Substitutions in a nanobody against an Actinomycetota toxin

The target is a toxin from Actinomycetota: MAIEWATSADKHGIDRDDALHAIENAVYVEQEFDEPRVPGHSKPWLFIGPPRTLGGPLLEVMVEIVPPRGMVVFHVMQARQKHLDRMKDQP

The starting nanobody, numbered sequentially along its chain, is: QLQLVESGGGLVQAGGSMRLSCAASRNTSNLNMGWHRQAPGKQRELVAKIARSYTLDADSVKGRFTISRDNTKNTVYLQMNSLKVEDTAVYYCAAFNVRELESYWGQGTQVTVSS

All structures and outcomes here are computed predictions, not measurements, and real binding may differ.

What happens with K49Q and Y54V, both in the binder's CDR2? The modelled interaction gets much weaker, so the starting design remains the parent sequence. K49 hydrogen-bonds to the backbone of target V27, and Y54 lies against target N25, V27 and P50. The candidate cannot be placed reliably, and neither substitution can be blamed alone.

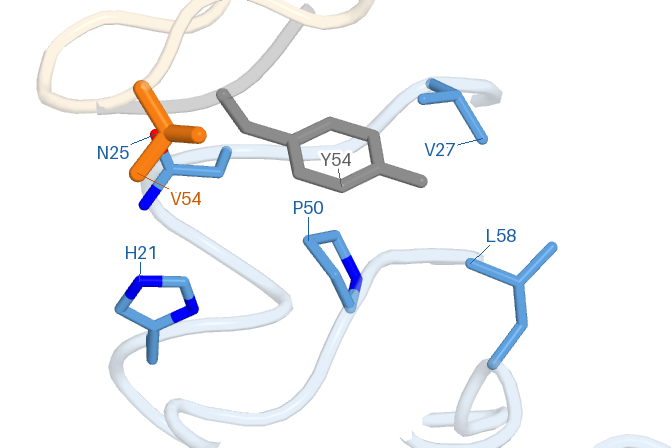
Y54V is overlaid on the earlier pose near target N25, V27 and P50, with the old side chain gray, the new one orange and target residues blue. In every panel, a dashed line is a polar contact in that particular model; a bond that most other predictions lack is treated as absent in the text.

How does A51N in CDR2 fare? It is predicted to be very damaging and is dropped. The small alanine rests against target N25. Asparagine may fit poorly there, though the candidate's position is too uncertain to tell.

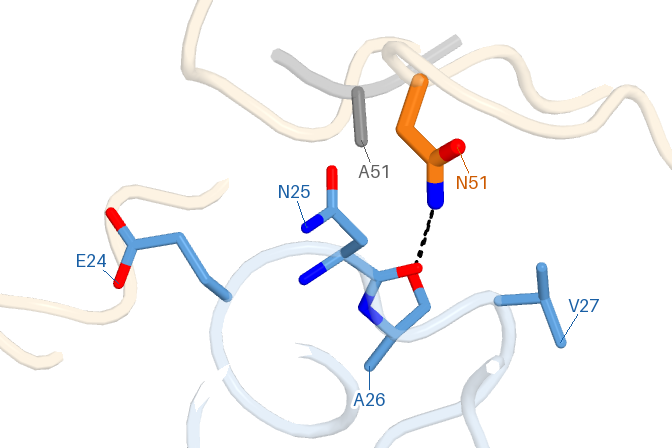
A51N is shown beside target E24, N25, A26 and V27.

What about R52K with Y54W in the same loop? The pair is expected to hurt badly and is discarded. In the parent sequence, R52 forms a salt bridge with target E24. Lysine keeps the charge and tryptophan keeps an aromatic ring, but no dependable arrangement emerges to show their contacts.

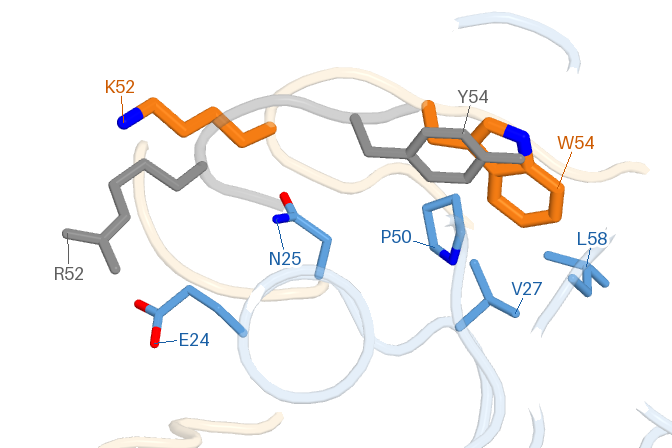
Y54W and R52K appear with target E24, N25, V27 and P50.

What does A51T do? It is predicted to strengthen binding and enters the parent sequence. Threonine keeps alanine's contact with target N25 and adds a hydrogen bond to it, which probably explains the gain.

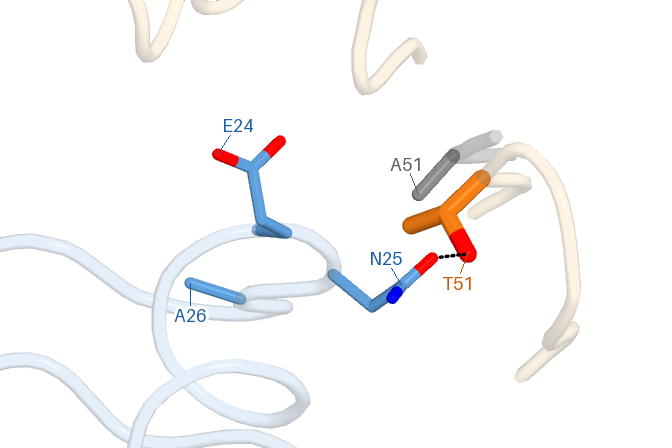
A51T is shown next to target E24, N25 and A26.

How does the binder respond to L56Y in CDR2? The modelled interaction gets stronger, and Y56 is kept. Like leucine, tyrosine lies against target V27. Binder L46 now meets V27 too, and binder K49 recovers its hydrogen bond to that residue's backbone, suggesting that the larger ring helps settle its neighbours.

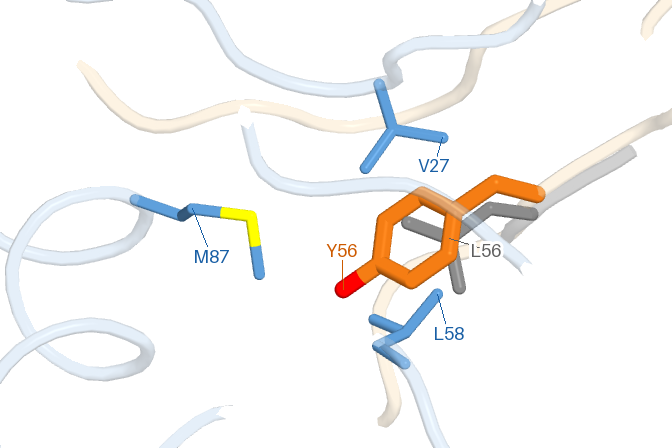
L56Y is drawn with target V27, L58 and M87.

What follows from T51H together with L101F in CDR3? Predicted binding weakens sharply, and neither is kept. T51 hydrogen-bonds to target N25, while L101 in the starting design nestles against target W45, I65 and R69. Either ring might crowd its site, but the candidate has no trustworthy placement to confirm this.

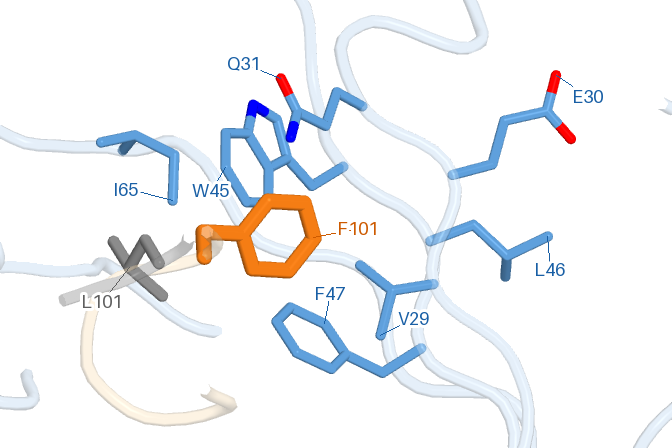
L101F is overlaid on the earlier pose near target V29, W45, F47 and I65.

Does N32D in CDR1 make a difference? It is expected to hurt greatly, so N32 stays. Asparagine hydrogen-bonds to the backbone of target E24 and A26, whereas aspartate only grazes them, and binder S53 loses a hydrogen bond to target N25. Aspartate cannot donate to backbone carbonyls as an amide can, which is a likely cause.

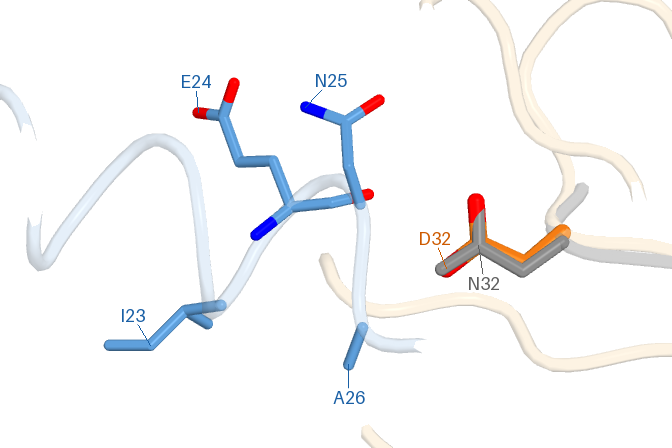
N32D is shown against target I23, E24, N25 and A26.

What if R52Q is combined with V98R in CDR3? The modelled interaction becomes far weaker, and the pair is dropped. By now R52 only brushes target N25, and glutamine finds no lasting partner. R98 swaps valine's packing against target E24 for a hydrogen bond to its backbone. The binder shifts, gaining some contacts but losing hydrogen bonds from N32 to target E24 and from T51 to target N25, which may matter more.

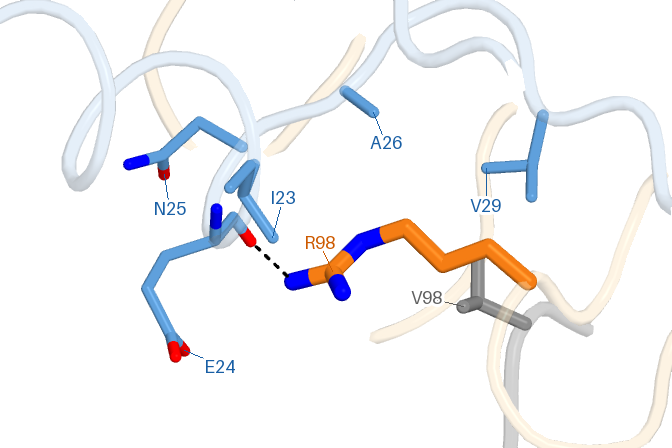
V98R appears near target I23, E24 and N25, with the old binder overlaid on the new pose.

And V98L on its own? It is predicted to be tolerated, with little change, and the parent sequence stands. Valine touches target E24, while the longer leucine also reaches target M1, I23 and F47. The wider contact brings no clear benefit.

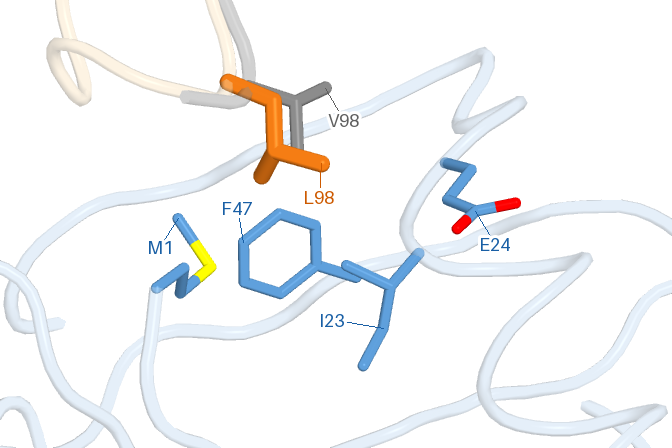
V98L is shown among target M1, I23, E24 and F47.

What is the effect of N32I? It is predicted to weaken binding and is set aside. Isoleucine sits against target E24, N25 and A26, but its side chain cannot make asparagine's hydrogen bonds. Binder L46 also leaves target V27, and a new contact between binder E100 and target R69 apparently does not compensate.

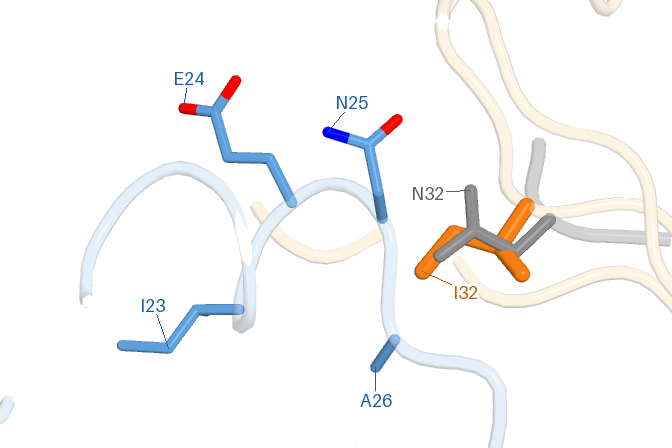
N32I is drawn beside target E24, N25 and A26.

How do T51S and the CDR3 substitution F96L fare together? They are predicted to be highly damaging and are not retained. Serine preserves threonine's interactions with target N25. F96 spans target V29, W45 and F47, but leucine reaches only V29, and binder L46 loses target V27. The missing aromatic contacts are the likelier cause, although this pair does not isolate them.

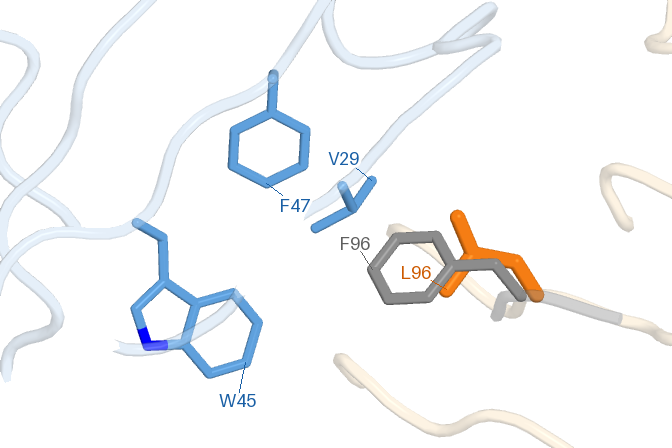
F96L is shown with target V29, W45 and F47.

What about F96M with R99S, both in CDR3? Modelled binding again falls steeply, leaving the parent sequence unchanged. Methionine also keeps target V29 while losing W45 and F47, and binder L46 again parts from target V27. Position 99 only skims the target with either residue, so suspicion falls on the loss of the ring.

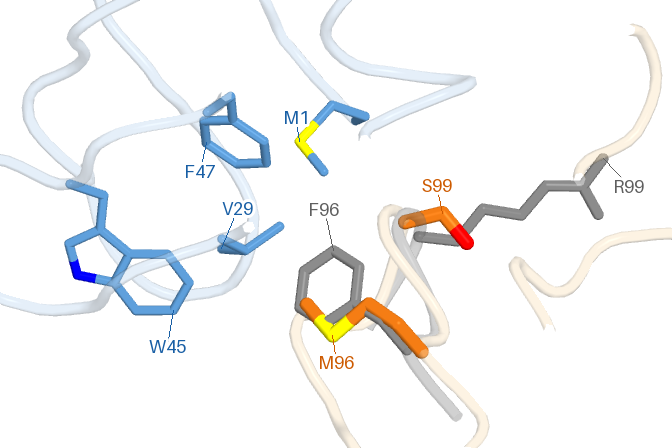
F96M and R99S appear with target M1, V29, W45 and F47.

What does Y54W do alone? It is expected to hurt severely, so Y54 remains. Tyrosine here lies against target V27 and P50, whereas tryptophan touches N25 and P50. The bulkier ring seems unable to keep a useful contact with V27.

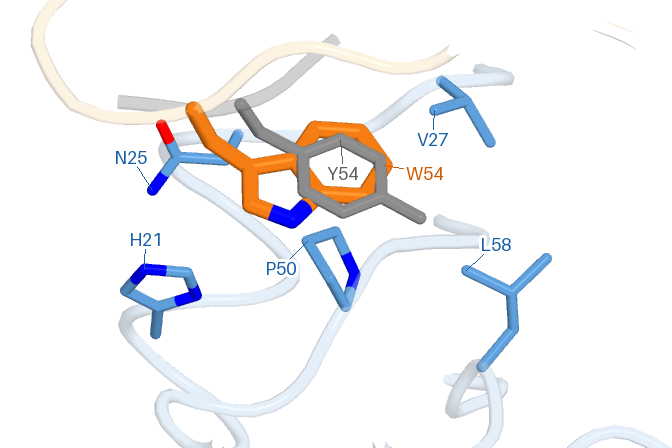
Y54W is shown near target N25, V27 and P50.

What happens when N30D in CDR1 accompanies V98L? The pair is predicted to be advantageous, and both join the parent sequence. L98 again reaches target M1, I23, E24 and F47, while binder K49 loses its hydrogen bond to target V27. Since V98L alone is neutral, N30D appears to contribute, by itself or in combination. Contacts do not explain how, as position 30 has no stable target partner before or after.

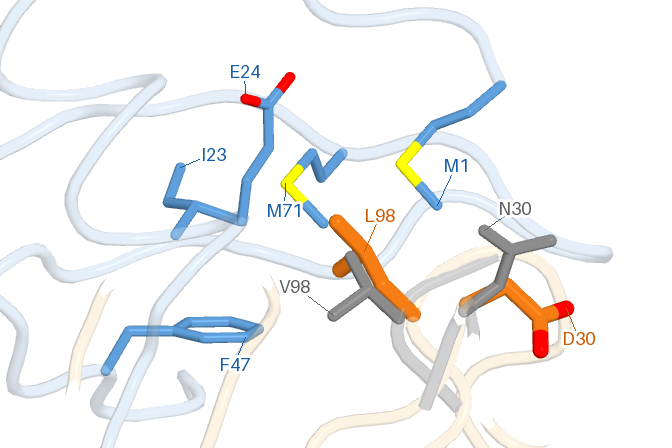
V98L and N30D are drawn with target M1, I23, E24 and F47.

How do S53N in CDR2 and R99E in CDR3 affect the design? Together they are expected to help, and both are carried forward. N53 keeps the hydrogen bond from its backbone to target N25 and adds packing there. Position 99 remains in glancing contact with target M1 and R69, though glutamate may suit the positive R69 better. Binder framework residues Q43 and R44 also gain contacts with target Q90. Neither substitution can take sole credit.

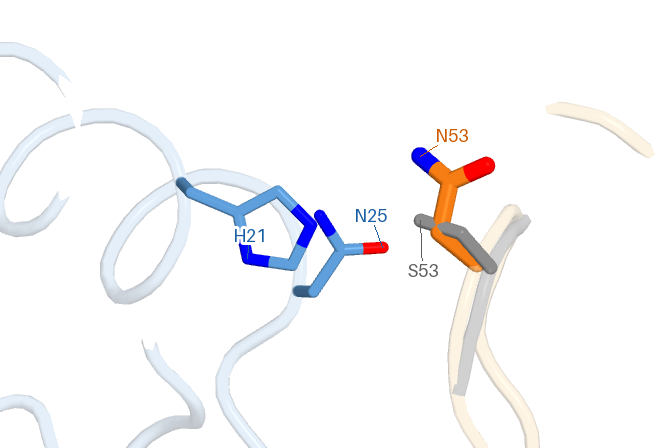
S53N is shown beside target H21 and N25.

What comes of N32H with Y54F? The modelled interaction gets much weaker, and neither is adopted. Histidine keeps the hydrogen bonds to the backbone of target E24 and A26, and phenylalanine keeps tyrosine's contacts with target V27, P50 and L58, so local contacts do not explain the drop. Elsewhere, binder K49 regains its bond to target V27, but binder H36 and R44 lose their hold on target Q90, which may contribute.

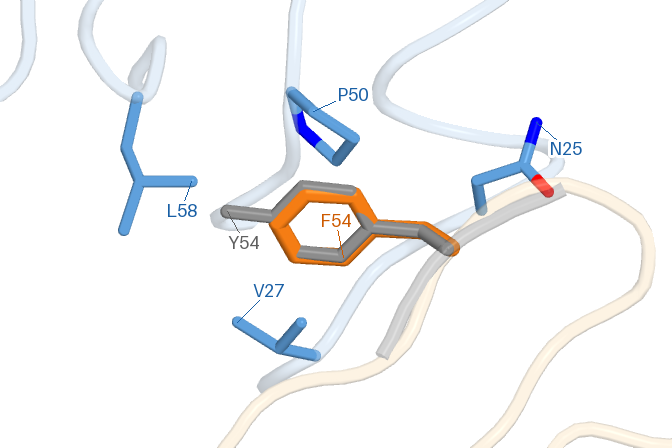
Y54F appears with target N25, V27, P50 and L58.

The best design carries N30D, A51T, S53N, L56Y, V98L and R99E, and is predicted to bind far better than the start, with a confidently modelled interface. Its sequence is: QLQLVESGGGLVQAGGSMRLSCAASRNTSDLNMGWHRQAPGKQRELVAKITRNYTYDADSVKGRFTISRDNTKNTVYLQMNSLKVEDTAVYYCAAFNLEELESYWGQGTQVTVSS

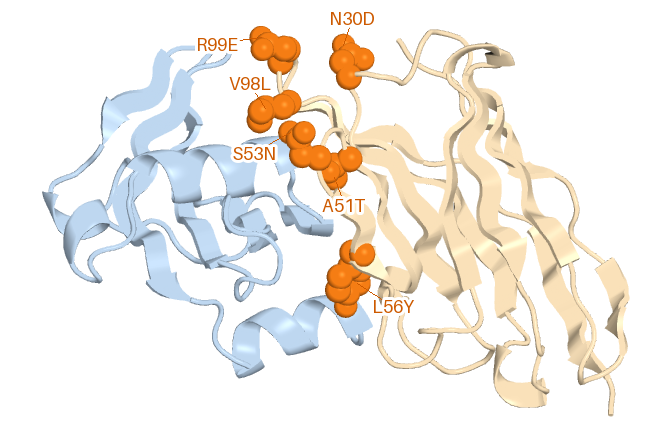
The final complex shows the target in pale blue and the binder in pale orange, with side chains that differ from the start as orange spheres.

Against this target, the predictions favor a binder that meets the stretch from E24 to A26 with compact polar side chains. Binder N32 bonds to its backbone, and T51 and N53 engage target N25. Beside them, tyrosines at binder positions 54 and 56 cover target V27 and its hydrophobic neighbours. In CDR3, phenylalanine at 96 spans target V29, W45 and F47, with leucines at 98 and 101 on the adjoining surface, while the binder's framework holds target M87 to Q90. Acidic residues at binder positions 30 and 99 are favored only as tested, within pairs.

The predictions disfavor aspartate or isoleucine at binder position 32, asparagine at 51 and tryptophan at 54. Less directly, paired substitutions argue against removing the ring at 96 or placing arginine at 98. Extra contact alone does not ensure stronger predicted binding, particularly when it costs the hydrogen bonds around target N25.